Side-chain changes in a minibinder against a Parcubacteria HAD hydrolase-like protein

The surface covered by the binder on its target, a HAD hydrolase-like protein from the Parcubacteria group, consisted of helices near the N-terminus, the loop between them, and two segments from further along the chain. It presented a mixture of charged side chains, nonpolar patches and exposed backbone.

Target sequence: MSQLNLIFDFDGVIGDTWDSVVVANVKNNNLSGPEEAISGMNKYFSSRPDHAKDTTLSNEVLKERELSTIEFGKILLNEGFDLFNDFVHEIEKISTPNKAIVSRGSIVYIEPALAKTNISPTHILSYENHHSKEEKIEQVCKDWGVKVSEVYYFTDTLSDIYELQNFIAKDKLIGVTWGFCTKEQLLEELSPDHILDTAKDFDKLFYPKQKP

The binder was a 69-residue minibinder with this starting sequence: MTEKEKIRNEFYEEFYKLLREFRKKNGVKRKDPIPDDFEDVINEFEDEKGEKYSEFFDDLKEFGIEYFF

Co-folded model of the target and the binder:
Amino acid sequence: MSQLNLIFDFDGVIGDTWDSVVVANVKNNNLSGPEEAISGMNKYFSSRPDHAKDTTLSNEVLKERELSTIEFGKILLNEGFDLFNDFVHEIEKISTPNKAIVSRGSIVYIEPALAKTNISPTHILSYENHHSKEEKIEQVCKDWGVKVSEVYYFTDTLSDIYELQNFIAKDKLIGVTWGFCTKEQLLEELSPDHILDTAKDFDKLFYPKQKP
Amino acid sequence: MTEKEKIRNEFYEEFYKLLREFRKKNGVKRKDPIPDDFEDVINEFEDEKGEKYSEFFDDLKEFGIEYFF
């Protein structure tokens, strides 16, 4: 059996961050309450990311976005959030060294959260790395000595699926139902065979058993 | 930051902390309907800090608890 190469988003996949992101949006954007934050979040995570195509931003704009993202991440760290422990345990049990995190979130909250686990990823690529998810995944593949066609990517959002569906192999772009987007949203773009309903479905992707 | 904005931020920090703790204790996922027992948690929160957070408890009552999930 070939080696498994597993790449995970953080928010809504490993980190149960929805509530903290709501509070962070209210605070950071001085919103009147959660309804406005939730509305914006639902739109954002069901849409293609606007920065996926932009490689021409000045260093000054990139720096400002980085600082803003770090400040948002500090709010998340301060608010706190739980991990999806049942999925973390499934990831810890898979016998492969090739585990990585690729996220648009800031390292300031992602790294401390992962330090509480035994996942031991080879890479934590965050907003501070300034590249698209495609570029980050390419770097991970290069460092592992594997092709993009050989890696799995785990996400909870339509936004990631739109970004990655022509990049990650169709059978290796995996949606999880416990995160930000609904199962119904994920089913708009993914086969049911590529959606995890529970953490226990994780190892079935790699070790399918013949039905009786 | 105005005093109202500061109080708003404090209210929602406490509200979502209580919600997360309740869900964890009761094995409830974010997308699941919240058990009615959560009203007891909110009533206790209001008993302790209802005067300080009166405007935001009024919002909770007007829109319903689930509106803030």

All structures and effects on binding reported here were computed, and none was measured. Each candidate was made from, and compared with, the reference, meaning the best design up to that point. Changes always refer to binder positions.

In the starting binder, R30D greatly reduced predicted binding. Arg30, in a binder loop, had rested against target Trp18 and hydrogen-bonded to the backbone of target Gly179 and Phe180. With aspartate, the binder could not be placed reliably on the target. A short, acidic side chain cannot donate hydrogen bonds to backbone carbonyls, so the loop had probably lost an anchor. The starting design remained the reference.

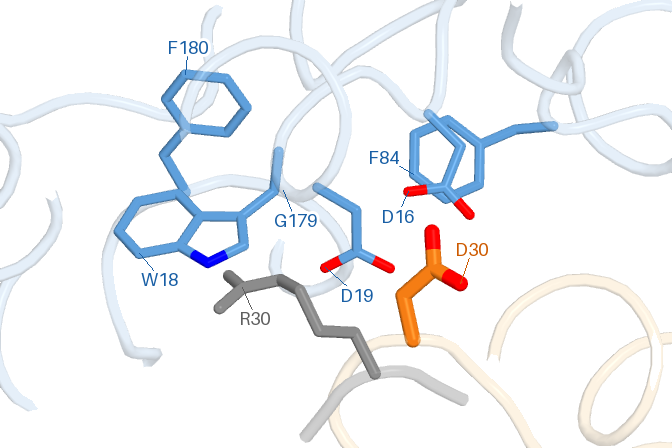
R30D laid onto the starting pose near target Trp18, Gly179 and Phe180, with the old side chain gray, the new one orange and target residues blue. Dashes in these pictures mark polar contacts in a single prediction; the description keeps to bonds found in a majority of the models.

Per the model, binding after F63K moved sharply upward relative to the reference. Phe63, in the binder's second helix, had made no lasting contact with the target, whereas Lys63 formed a salt bridge with target Glu35. Binder Arg8 also gained packing against target Asn30. The likely explanation was that a positive charge now complemented an acidic group the phenyl ring had left unused. This candidate became the reference.

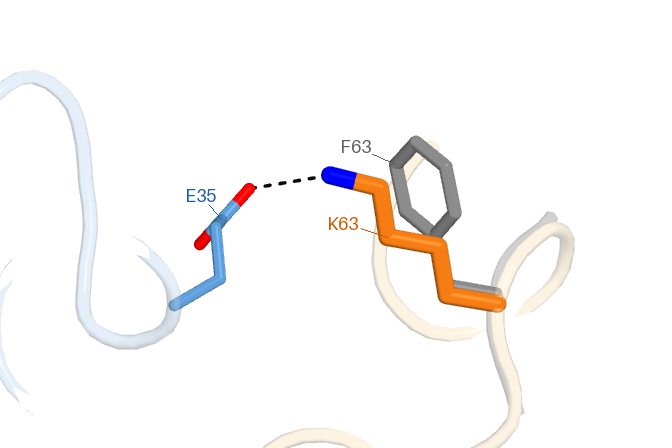
F63K beside target Glu35.

The computed reading of R23A with F69Y was a probable large loss in affinity. Arg23, in the binder's first helix, had formed a salt bridge with target Asp19, and the binder's terminal Phe69 had made a backbone hydrogen bond to target Trp18. The candidate had no dependable bound arrangement. Removal of the salt bridge was a plausible cause, but the two changes could not be separated, and neither was kept.

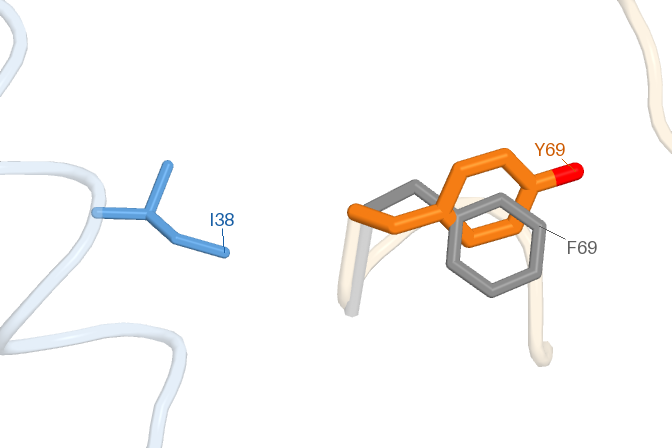
F69Y with target Ile38.

In this binder, E13S boosted predicted binding. Glu13, in the first helix, had formed a salt bridge with target Lys27 but also lay close to the like charge of target Glu79. Ser13 hydrogen-bonded to both, and binder Tyr12 gained contact with target Gly33. A small, neutral hydroxyl apparently suited this mixed-charge site better than a carboxylate that attracted one neighbor and repelled the other. E13S joined F63K in the reference.

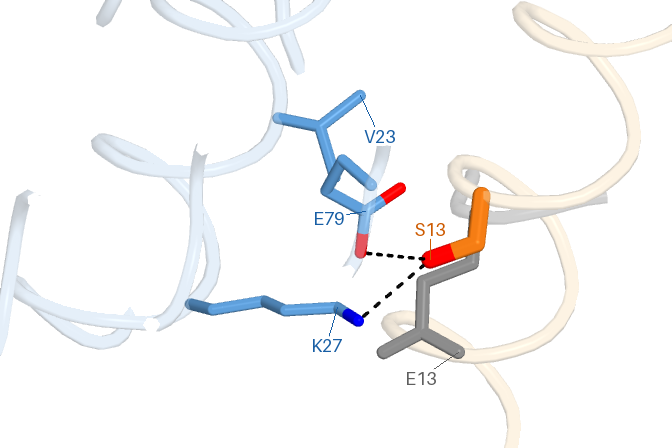
E13S among target Val23, Lys27 and Glu79.

Modelled binding after D59I moved neither up nor down. Asp59, in the binder's second helix, had been near the negative charge of target Glu35, and Ile59 made no persistent target contact. Any relief of repulsion seemed too small to matter by itself, and the reference was retained.

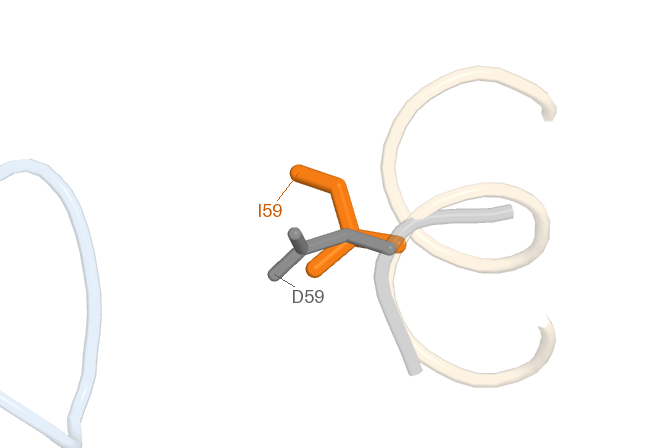
D59I, with no target residue near enough to be drawn.

For E5T with R20Y, the prediction pointed to a large loss in affinity. Both positions lay in the binder's first helix. Glu5 had packed against and hydrogen-bonded to target Asn30, which Thr5 only grazed. Arg20 had hydrogen-bonded to the backbone of target Glu79, whereas Tyr20 lay against target Asp82. A new hydrogen bond from binder Arg8 to the backbone of target Val26 evidently did not compensate. Either lost interaction could have been responsible, and the pair was discarded.

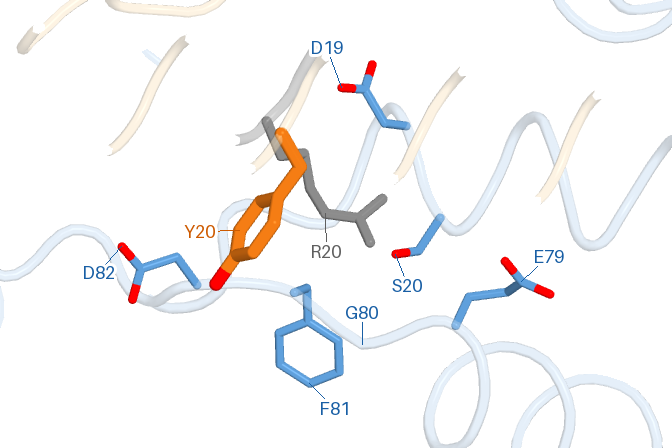
R20Y near target Asp19, Ser20, Glu79 and Asp82.

Together, I7Y and K29S did not appreciably alter predicted binding. Position 7 in the binder's first helix and position 29 in its loop had no sustained contact with the target before or after, which probably explained the tolerance. Binder Tyr12 lost its contact with target Gly33 at no evident cost. Neither change was carried forward.

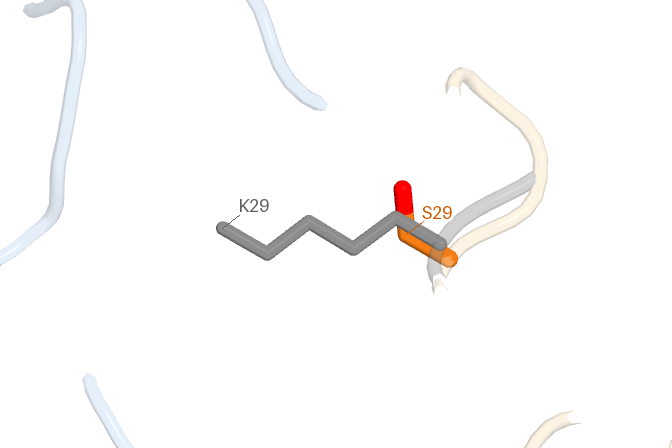
K29S, with no target residue within drawing distance.

Relative to the reference, modelled binding after N9L moved steeply downward. Asn9, in the binder's first helix, had touched target Lys27, and Leu9 extended this contact to target Val23 and Val26. However, binder Glu5 lost its hydrogen bond and packing with target Asn30, and binder Arg8 left target Val26 while gaining a hydrogen bond to the backbone of target Ser32. Leucine may have gained its nonpolar contacts by displacing useful neighbors. It was not kept.

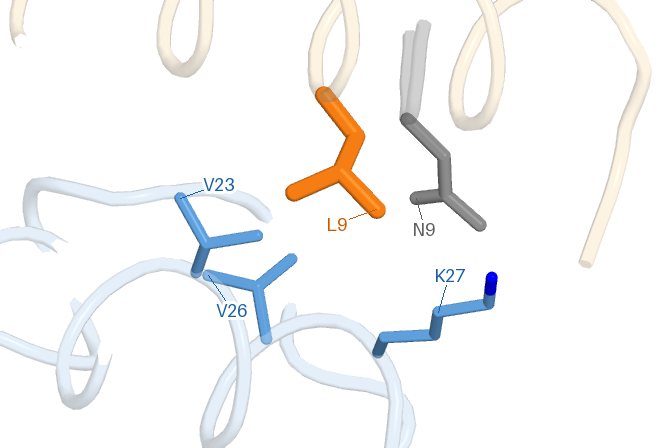
N9L with target Val23, Val26 and Lys27.

The computed reading of D37E was probably no real difference in affinity. Neither side chain at this position in the binder's second helix engaged the target consistently. The change preserved the charge and added only a methylene group, so a neutral result was unsurprising. The reference stood.

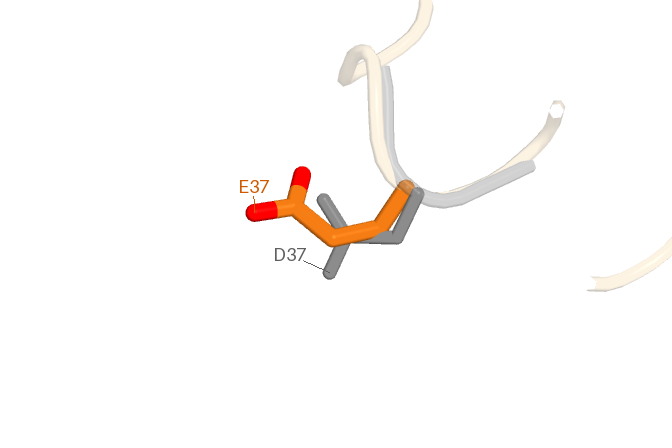
D37E, with no target residue close enough to appear.

In this binder, R23H reduced predicted binding. The salt bridge from binder Arg23 to target Asp19 disappeared, and His23 found no stable partner on the target. Histidine is shorter than arginine and mostly uncharged at neutral pH, so it probably lacked both the reach and the charge required. This single change supported the suspicion raised by the earlier pair containing R23A, and arginine was retained.

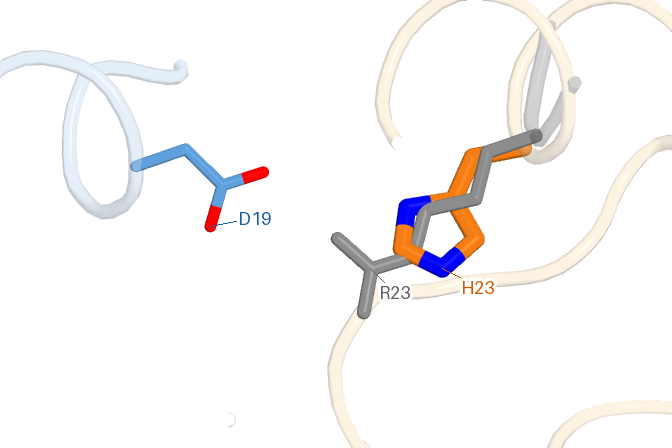
R23H beside target Asp19.

Per the model, binding after L19Y stayed about level with the reference. Leucine and tyrosine at this first-helix position both made only glancing contact with target Asp19. Elsewhere, binder Arg20 gained a hydrogen bond to target Ser20 and binder Arg23 a salt bridge with target Asp16, while binder Arg30 lost its hydrogen bond to the backbone of target Phe180. These shifts may have offset one another. The change was not adopted.

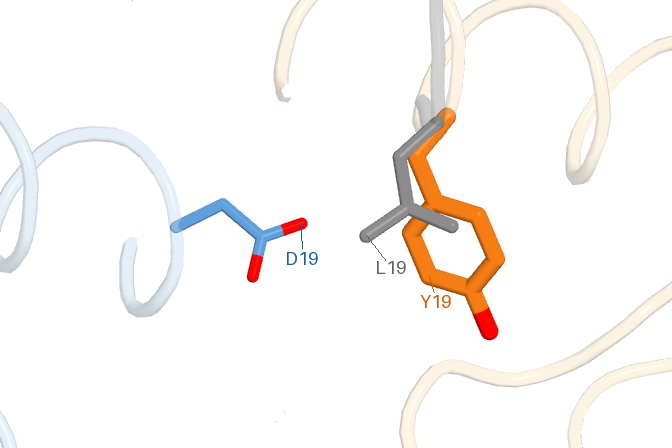
L19Y with target Asp19.

For F68Y, the prediction suggested no real difference in affinity. Phe68, near the binder's C-terminus, had lain against target Pro34, and Tyr68 did the same. Aromatic rings commonly pack well against proline, and the added hydroxyl appeared to contribute little. The reference kept phenylalanine.

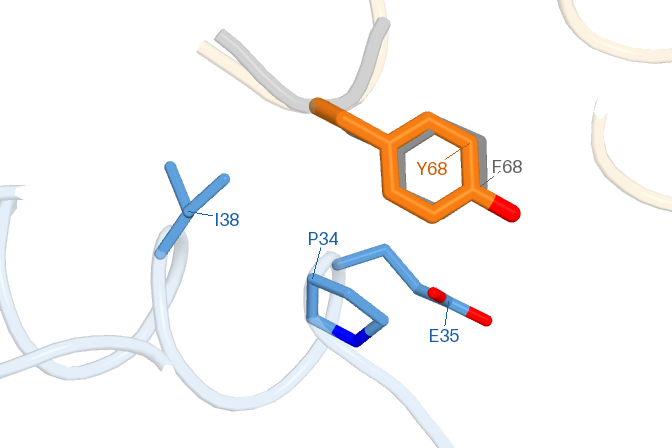
F68Y near target Pro34, Glu35 and Ile38.

R20Q weakened the predicted binding of this design. The hydrogen bond from binder Arg20 to the backbone of target Glu79 was lost, and Gln20 merely brushed the surrounding target residues, including Asp16, Asp19 and Asp82. Binder Tyr67 gained contact with target Pro34, but this did not rescue the candidate. A long, positive side chain seemed to suit this acidic region, in keeping with the earlier pair containing R20Y. Arginine stayed.

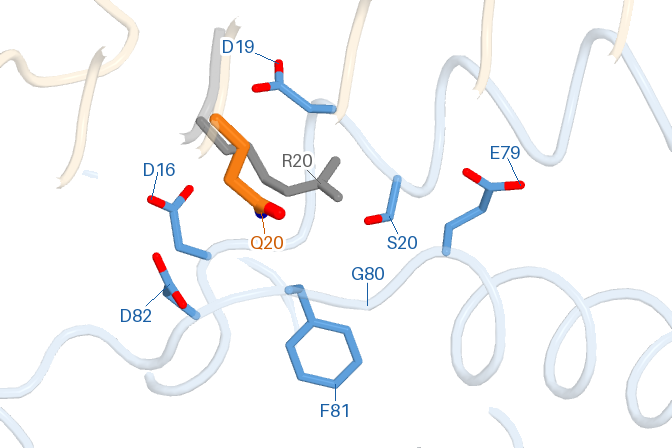
R20Q among target Asp16, Asp19, Ser20, Glu79 and Asp82.

Modelled binding after K31M moved in neither direction. Lys31, in the binder loop, had hydrogen-bonded to the backbone of target Thr177, Gly179 and Cys181. Met31 instead settled against target Cys181 and Thr182. The new packing may have made up for the hydrogen bonds, whose net value can be small where water competes for them. The reference was unchanged.

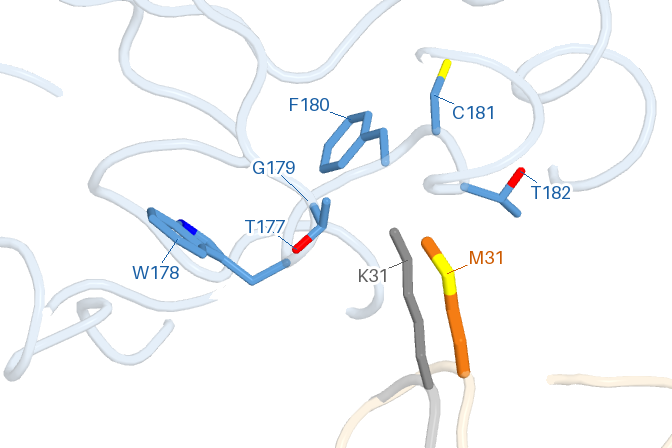
K31M alongside the target loop from Thr177 to Thr182.

The computed reading of N9D was that affinity probably did not change. Binder Asp9 contacted target Lys27 as Asn9 had, and no salt bridge appeared despite the opposite charges. Set beside N9L, this suggested that small size and polarity mattered more than charge at this position. The change was not carried forward.

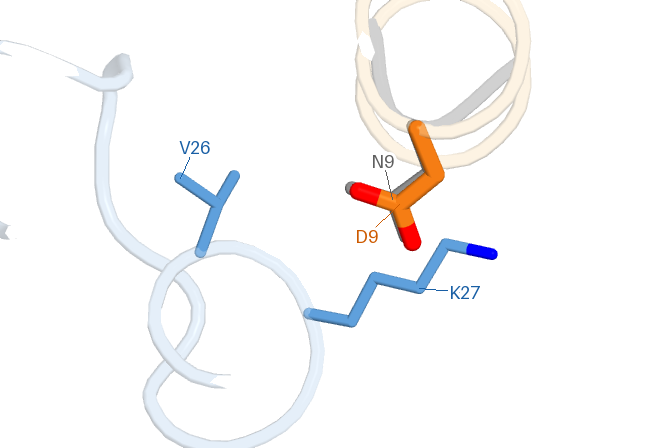
N9D with target Val26 and Lys27.

In this binder, K31F left predicted binding about the same. Like methionine, binder Phe31 exchanged the lysine's hydrogen bonds to the target backbone for packing against target Cys181 and Thr182. The position thus appeared to accept quite different ways of meeting the target loop. Lysine remained in the reference.

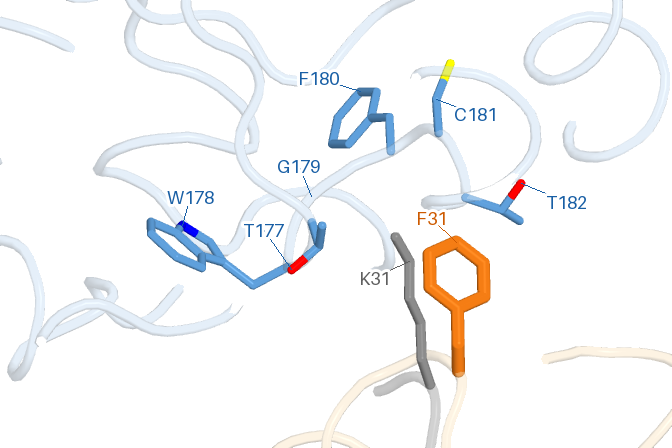
K31F alongside target residues Thr177 to Thr182.

Per the model, binding after D59I combined with F69L moved upward. Binder Ile59 again removed a negative charge near target Glu35. Binder Phe69 had only skimmed target Trp18 and Ile38 in the reference, and Leu69 kept just a marginal contact with Ile38. Because D59I alone had been neutral, the gain presumably came from F69L or from the combination, although F69L was not tested alone. The contacts did not explain the improvement. Both changes were kept.

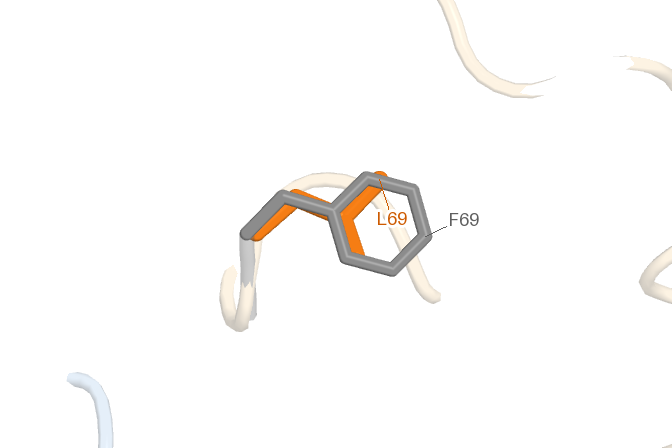
F69L, with no target residue near enough to be shown.

This last candidate was the best design overall. It carried E13S, D59I, F63K and F69L, had a confidently modelled interface, and was predicted to bind far better than the starting design.

Final sequence: MTEKEKIRNEFYSEFYKLLREFRKKNGVKRKDPIPDDFEDVINEFEDEKGEKYSEFFDILKEKGIEYFL

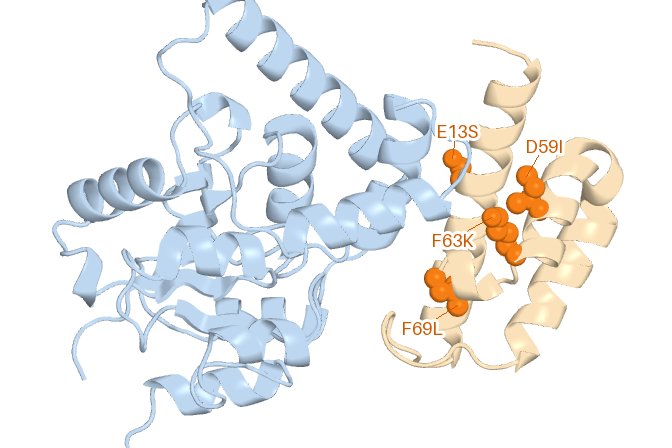
The whole final complex, with the target pale blue, the binder pale orange and the side chains that differ from the start as orange spheres.

Taken together, the predictions favored a binder that met the target's acidic groups and exposed backbone with long, positive side chains. Binder Arg23 paired with target Asp19 and binder Lys63 with target Glu35. Binder Arg20 reached the backbone of target Glu79, while binder Arg30 engaged target Trp18 and the backbone of Gly179 and Phe180. Where target Lys27 and Glu79 lay together, a small, neutral hydrogen-bonding residue was preferred at binder position 13, and position 9 was best left small and polar. Isoleucine at 59 and leucine at 69 were favored as a pair.

The rest of the modelled interface was less directly tested. Binder Glu5 and Arg8 held target Asn30, binder Lys24 paired with target Asp82, and the binder aromatics Tyr12, Tyr16, Tyr67 and Phe68 covered the target surface around Val22, Val23, Pro34 and Glu35. Binder positions 7, 19, 29, 31, 37 and 68 tolerated the changes tried without benefiting from them. The predictions argued against replacing the arginines at binder positions 20, 23 and 30, placing an acid beside target Glu79, or adding nonpolar bulk at position 9 at the expense of neighboring contacts.